The target was a universal stress protein from Microbacteriaceae.

Target sequence: MSETNEQTGRKPFIVAGADGTDASIHALKWAVGQARMTGAKLIVIAAWEVPWTIMVSPTSRDEDYAQHAKALLDRSVEEGLADAGDLEVEVRMVEWRPTLALVEAAEGAQMLVLGSHRYGAVEGAHLGSVASYCAHHAPCPVLIHRHS

Starting minibinder sequence: MKKKIKISSSSSNLLELVELGEDGHIIFVFDEDGSILYFTYKFKNVELYFSPPLLERIRKEFKSYEELIKYYINILQQ

Computed backbone of the complex, before any changes:
């Protein structure tokens, strides 16, 4: 078991989700620190999906929605990775349902890092729909970073 | 690392609390028949969740949840 376990020689990786929220930015910053500490590669999934109502409406162009969505996600990635330095990071901008994109990317990952929306003390620890889906379906542990 | 087990529950679920130093703890949640519904590791502002299918796979591969928990505690940033 001991000498034949060369699996520790493979570079581990961490998956993090970016959705343009402050919570996701702070989670990404945490993921950078975690990846550096464990010697892991960081894979950032910035997933967006065109809402059905936009797809059937002639007043909006998919190209305009995609550009806006990408701009919001780019902000999250840029700010969250500000201190990444020489960390190995791969950013995946994908047009897909965030839940499915994250779970697929999480196969073989050391962990999946997500931010959670802040709530007042009255609401307690609430999980958003994406985080809840991943916590129930991901093939690796899901780490929820809660900011303030 | 200090381990402490404490049981508190409602009539529907049994909870086990394991303290890990000053700011960390693990909560196991069981249903009425003793099956693990889930557990979380909490340390400051982070929570770690294991999905039901992941738990089933890990249970077959690990000798104990203690070994699994120690691994993740050791790799999480302090």
């Amino acid at each position: 078991m001991s000498e034949t376990n060369e699996q520790t020689g493979r570079k581990p990786f961490i998956v993090a989700g970016a959705d343009g929220t402050d919570a996701s930015i702070h989670a990404l910053k945490w993921a950078v620190g975690q990846a550096r500490m464990t010697g892991a590669k960081l894979i950032v999934i910035a997933a967006w999906e065109v809402p059905w109502t936009i797809m059937v409406s002639p007043t909006s162009r998919d190209e305009d929605y995609a550009q806006h969505a990408k701009a919001l996600l780019d902000r999250s990635v840029e700010e969250g990775l500000a201190d990444a330095g020489d960390l190995e990071v791969e950013v995946r901008m994908v047009e897909w349902r965030p839940t499915l994109a994250l779970v697929e990317a999480a196969e073989g990952a050391q962990m999946l890092v997500l931010g959670s929306h802040r709530y007042g003390a009255v609401e307690g620890a609430h999980l958003g729909s994406v985080a809840s889906y991943c916590a129930h379906h991901a093939p690796c542990p899901v780490l929820i970073h809660r900011h303030s | 690392m200090k381990k402490k087990i404490k049981i508190s529950s409602s009539s529907s679920n049994l909870l086990e609390l394991v303290e890990l130093g000053e700011d960390g703890h693990i909560i196991f949640v069981f249903d009425e028949d003793g099956s693990i519904l889930y557990f979380t590791y909490k340390f400051k502002n982070v929570e770690l969740y294991f999905s039901p299918p992941l738990l089933e796979r890990i249970r077959k591969e690990f000798k104990s949840y203690e070994e699994l928990i120690k691994y993740y505690i050791n790799i999480l940033q302090q």

All structures described here were computed, and every effect on binding was inferred from those models rather than measured.

## Design 1: N45V

Against the target, the N45V form was predicted to perform on a par with the starting design, which remained the baseline. N45, in a binder loop, had formed a backbone-to-backbone hydrogen bond with target R146. Valine made no stable contact, and the neighbouring binder residue V46 lost its packing against target H145. Both interactions appeared dispensable in this sequence.

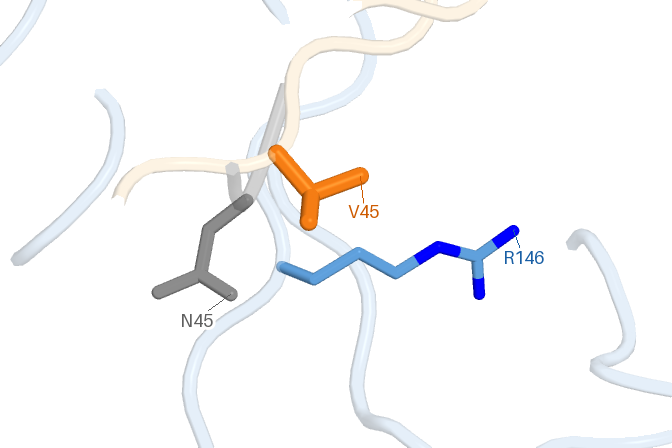
N45V beside target R146, with the old side chain in gray, the new one in orange and the target in blue. Only one of the repeated predictions is pictured each time, with dashes for its possible hydrogen bonds; some don't hold up in repeat predictions, and the text doesn't count them.

## Design 2: Y49D and Y72V

Together, Y49D and Y72V amounted to a predicted downgrade in binding. On the binder's interface strand, Y49 had lain against target L127, A135 and I144. Aspartate kept the backbone hydrogen bond to target V142 but packed only against A135, while V72, in the binder's second helix, lost the tyrosine's contact with target P141. A short, charged side chain probably suited the nonpolar patch poorly, although this pair alone could not separate the two effects.

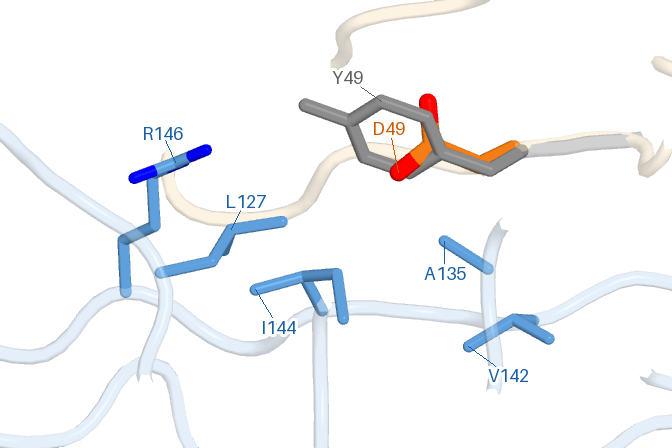
Y49D with target L127, A135, V142, I144 and R146.

## Design 3: E47R and F50Y

For E47R with F50Y, the predicted outcome was a large loss of affinity. In the baseline strand, E47 formed a salt bridge with target R146, and F50 rested on target P141. The mutant could not be placed reliably on the target, so its contacts were unknown. Repulsion between arginines and the cost of burying a new hydroxyl group were both plausible causes.

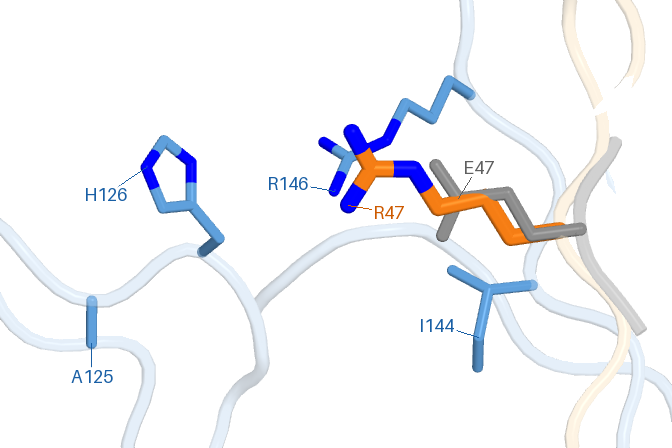
E47R with target A125, H126, I144 and R146.

## Design 4: Y72V

Y72V, compared with the baseline, was predicted to preserve affinity, and it was not adopted. Both position 72 and binder L48 lost contact with target P141, at little apparent cost. The aromatic ring therefore seemed unnecessary, which pointed to Y49D as the damaging mutation in design 2.

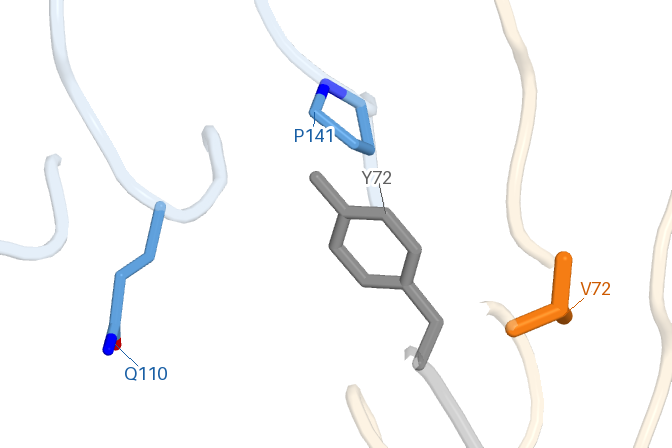
Y72V with target Q110 and P141.

## Design 5: L48A

Carrying L48A, the binder was impaired in modelled binding relative to the baseline. The leucine had reached from the interface strand to target P141 and L143, whereas alanine reached only L143. Further along the strand, binder V46 and E47 lost their packing against target H145 and R146, respectively. The bulk of leucine probably covered this hydrophobic surface and helped to seat the neighbouring residues.

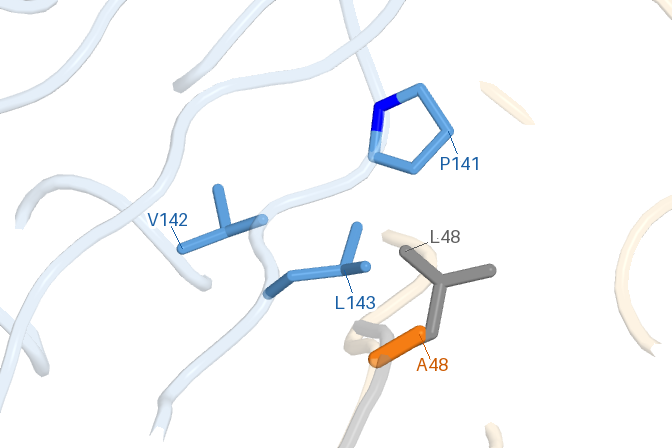
L48A with target P141, V142 and L143.

## Design 6: Y49F and Y72E

The form combining Y49F and Y72E was predicted to perform far worse than the baseline. Y49F removed only a hydroxyl from the ring that met target L127, A135 and I144, while Y72E introduced a charge where the binder's helix met target P141. No dependable model of the complex emerged, and the loss could not be assigned to either mutation.

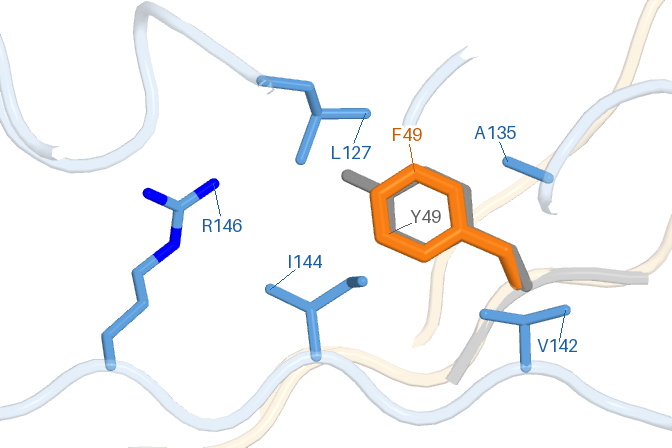
Y49F with target L127, A135, V142, I144 and R146.

## Design 7: N45V and Q77L

N45V with Q77L could be regarded as neutral for predicted binding, and the baseline stood. Near the binder's C-terminus, Q77 had packed against target W30 and M37 and formed hydrogen bonds with W30 and Q34. Leucine held none of these contacts. V45 only grazed target R146, and binder V46 came away from target W30 and H145. The contacts did not explain why these losses cost so little.

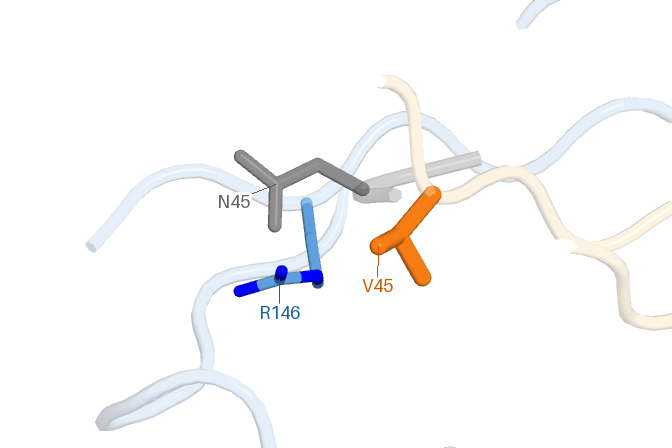
N45V with target R146.

## Design 8: Q77L

For Q77L alone, the prediction was essentially no change in affinity, and the mutation was set aside. Leucine again gave up the glutamine's interactions with W30, Q34 and M37 on the target helix, this time with no losses elsewhere. Chain ends are often mobile and exposed to water, which may explain why these interactions counted for little.

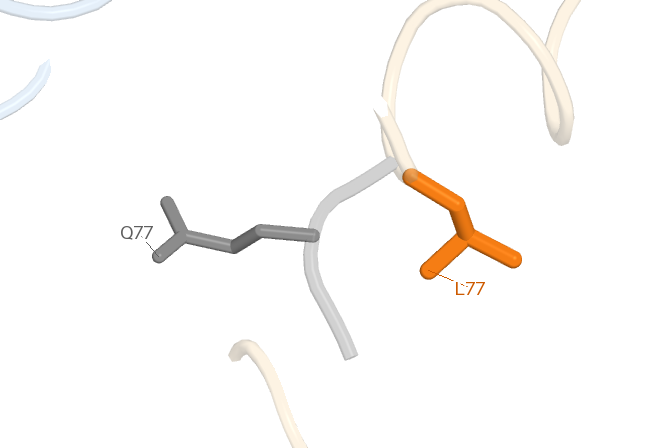
Q77L, with the old binder laid onto the new pose and no target residue near enough to draw.

## Design 9: Y72E

Y72E was predicted to reduce affinity compared with the baseline. Tyrosine had packed against target P141, but glutamate scarcely reached it. Because valine had lost the same contact without penalty, the likelier cause was the charge itself, which would be costly to shield from water beside a nonpolar surface. The loss was smaller than in design 6, suggesting that Y49F had added to the damage there.

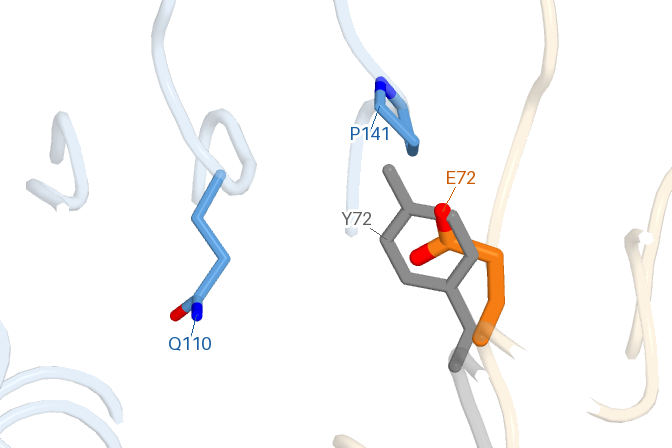
Y72E with target Q110 and P141.

## Design 10: L54E and L76A

With L54E and L76A, the binder was severely impaired in predicted binding. L54, in the binder's first helix, had contacted target C140 and P141, and L76, in its terminal loop, had nestled against target W30, M111 and L143. The mutant's position on the target was uncertain. Charging one leucine site and shortening the other plausibly weakened both hydrophobic patches, but their separate contributions were unresolved.

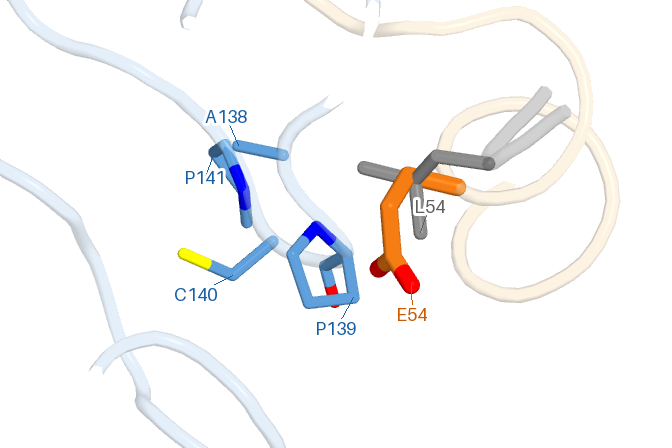
L54E with target A138, P139, C140 and P141.

## Design 11: F50Y and L54M

Against the target, the form bearing F50Y and L54M was expected to perform far worse than the baseline. Binder F50 and L54 had converged on target P141, with L54 also touching C140, and no trustworthy arrangement was found for their replacements. Both substitutions were conservative, so the result hinted at tight constraints on shape or polarity. F50Y was shared with design 3, which made it a suspect without establishing it as the cause.

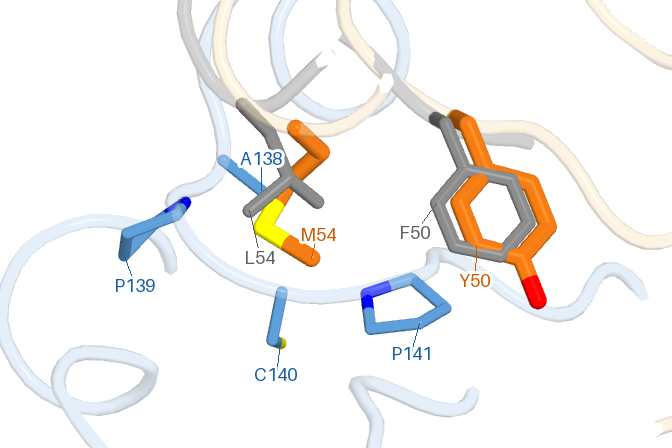
L54M and F50Y with target A138, P139, C140 and P141.

## Design 12: L68A

L68A represented a predicted upgrade in binding, and this design became the baseline. Position 68 lay in the binder's second helix, where neither leucine nor alanine made a persistent contact with the target. However, binder P53 gained packing against target H137. The benefit was presumably indirect, perhaps because the smaller side chain let the binder's helices settle differently.

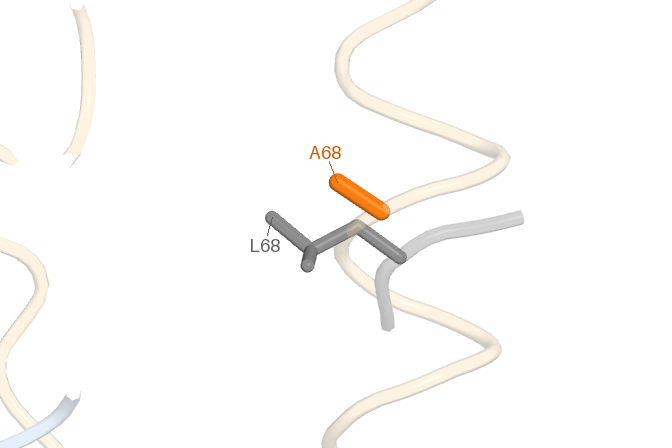
L68A, with no target residue close enough to be drawn.

## Design 13: Y49I

For Y49I, the predicted outcome was a loss of affinity relative to the new baseline. Isoleucine retained the packing against target A135 and I144 and the backbone hydrogen bond to V142, but did not reach L127. Binder E47 and S51 also lost their packing against target R146 and H136, respectively. In this setting, hydrophobic character alone seemed insufficient to replace the longer tyrosine.

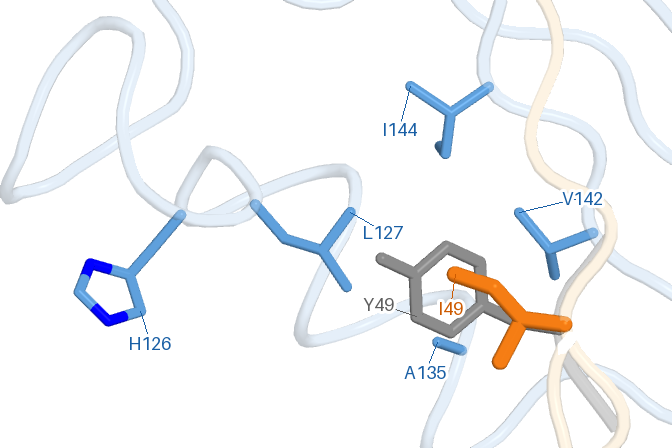
Y49I with target H126, L127, A135, V142 and I144.

## Design 14: E47F

E47F, compared with the baseline, was predicted to reduce affinity sharply. Phenylalanine preserved the strand's backbone hydrogen bond with target I144 and still lay against target R146, but could not form the glutamate's salt bridge. Since the other contacts survived, charge pairing with R146 was the most likely advantage of glutamate here.

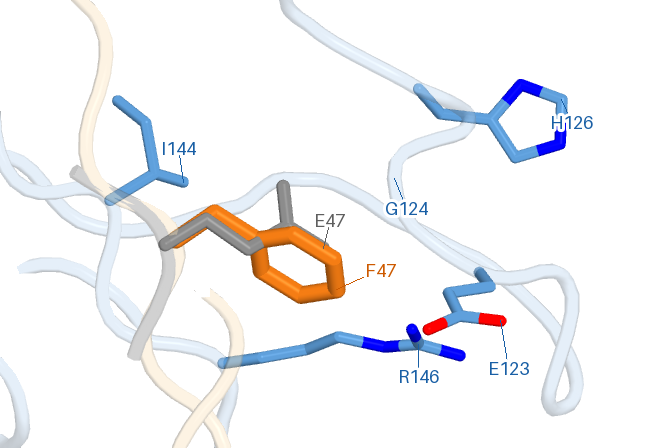
E47F with target E123, G124, H126, I144 and R146.

## Design 15: Y49I and S51T

Carrying Y49I and S51T, the binder was improved in predicted binding, and both mutations joined L68A in the baseline. I49 packed against target A135, V142 and I144 and kept its backbone hydrogen bond. In the following loop, T51 retained the serine's hydrogen bond to the backbone of target A138, but leaned on A135 instead of H136 and H137. Binder P53 gained contact with target A138, while E47 and F50 lost their packing against target R146 and P141, respectively.

This sequence differed from design 13 only by S51T, so threonine accounted for the reversal, possibly by adding a methyl group beside A135. Whether it would also have helped alongside Y49 was not tested.

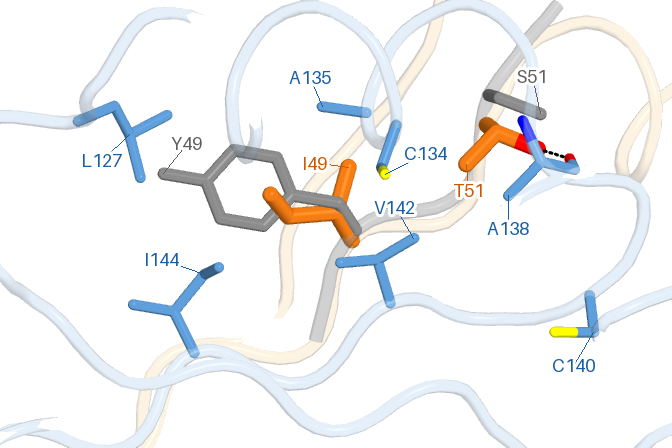
Y49I and S51T with target L127, C134, A135, A138, C140, V142 and I144.

## Design 16: L54Y

The L54Y form was predicted to perform far worse against the target than the baseline. Leucine had fitted against target C140 and P141, whereas the tyrosine variant yielded no credible binding geometry. Its ring may have been too bulky for the site. Together with the paired mutations involving glutamate and methionine, this was consistent with a preference for the compact, branched, nonpolar shape of leucine.

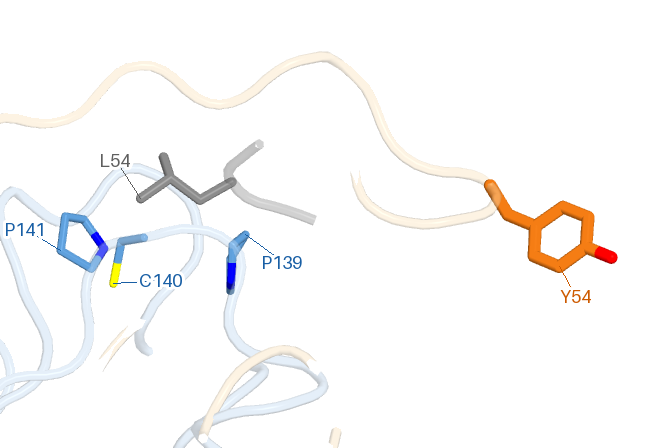
L54Y laid onto the earlier design's pose, with target P139, C140 and P141.

## Design 17: V46L

V46L counted as an upgrade to computed binding and was carried into the baseline. At the start of the interface strand, V46 had by this stage been touching only target W30 and L143. Leucine kept both and extended to H145. Binder N45 also gained packing against target R146, as did Q77 against target M37. The longer side chain probably filled this site more completely and steadied the adjacent loop.

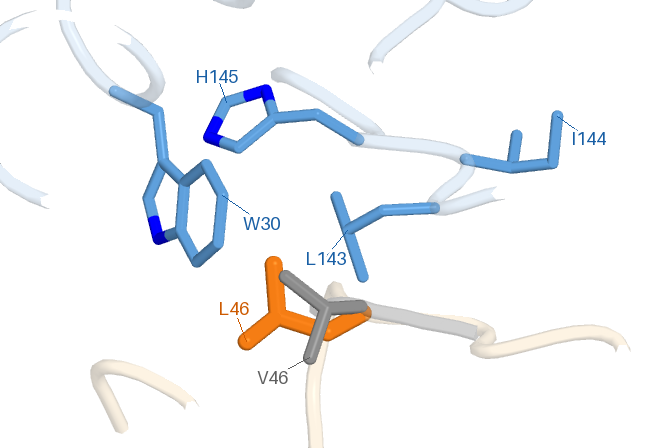
V46L with target W30, L143, I144 and H145.

## Design 18: F43E

For F43E, the prediction was a large loss of affinity. Position 43, on the preceding binder strand, had no consistent target contact in either form. Binder N45 exchanged its hydrogen bond to target H145 for one to S148, and T51 gained packing against target A138. Meanwhile, binder I75 lost contact with target Q110, and Q77 lost its hydrogen bond to target Q34. These scattered shifts suggested that replacing an aromatic side chain with a charge had disturbed the binder's own fold.

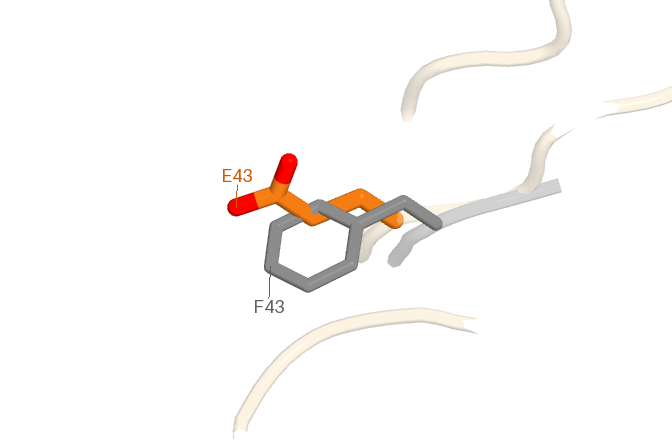
F43E, with no target residue near enough to be shown.

## Design 19: N45V

N45V, compared with the current baseline, was predicted to reduce affinity greatly. Binder N45 now hydrogen-bonded to target H145 and to the backbone of R146, and packed against R146, in addition to its original main-chain pairing. Valine has no polar side-chain group, and the mutant could not be positioned with confidence. The same mutation had been neutral in design 1, so the asparagine had probably become important as its interactions developed.

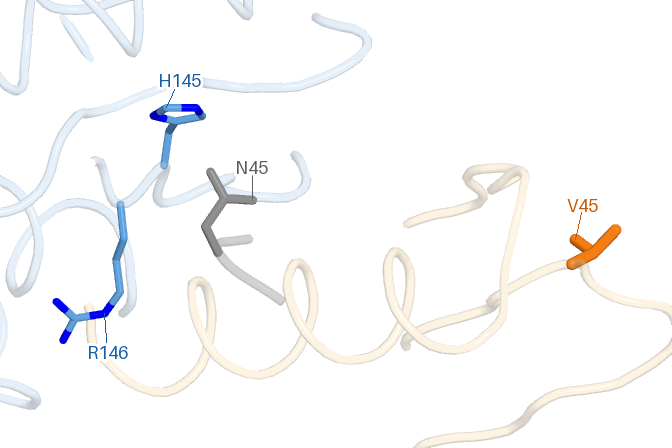
N45V laid onto the earlier design's pose, with target H145 and R146.

## The final design and the target's preferences

Design 17 was the best overall. It carried V46L, Y49I, S51T and L68A, its interface was modelled with confidence, and it was predicted to bind far better than the starting design.

Final sequence: MKKKIKISSSSSNLLELVELGEDGHIIFVFDEDGSILYFTYKFKNLELIFTPPLLERIRKEFKSYEEAIKYYINILQQ

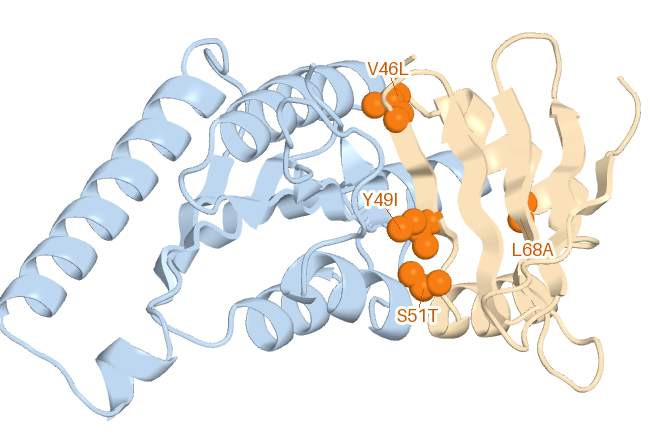
The final complex, with the target in pale blue, the binder in pale orange and the side chains that differ from the start as orange spheres.

The predictions favoured a binder that paired its backbone with target V142, I144 and R146 through positions 49, 47 and 45, and covered the adjoining surface with nonpolar side chains. Leucine was preferred to valine at 46, against target W30, L143 and H145, and to alanine at 48, against P141 and L143. Position 49 suited tyrosine or, better, isoleucine accompanied by threonine at 51. Leucine was the best residue examined at 54, against target C140 and P141. Binder L76 also covered target W30 and L143, although neither it nor F50 was mutated alone.

Among the polar positions, the models favoured asparagine at 45 once it engaged both H145 and R146 of the target. They also favoured glutamate at 47, although its salt bridge was not among the final contacts and may not have been the whole explanation. Away from the interface, alanine was preferred to leucine at 68, and phenylalanine to glutamate at 43. Positions 72 and 77 tolerated valine and leucine, respectively, in the starting design.

The predictions argued against acidic residues at binder positions 43, 49 and 72, a shortened side chain at 48, phenylalanine at 47 and tyrosine at 54. They also argued against assuming that a mutation would behave alike in every sequence, since the modelled effects of both Y49I and N45V depended on the other mutations present.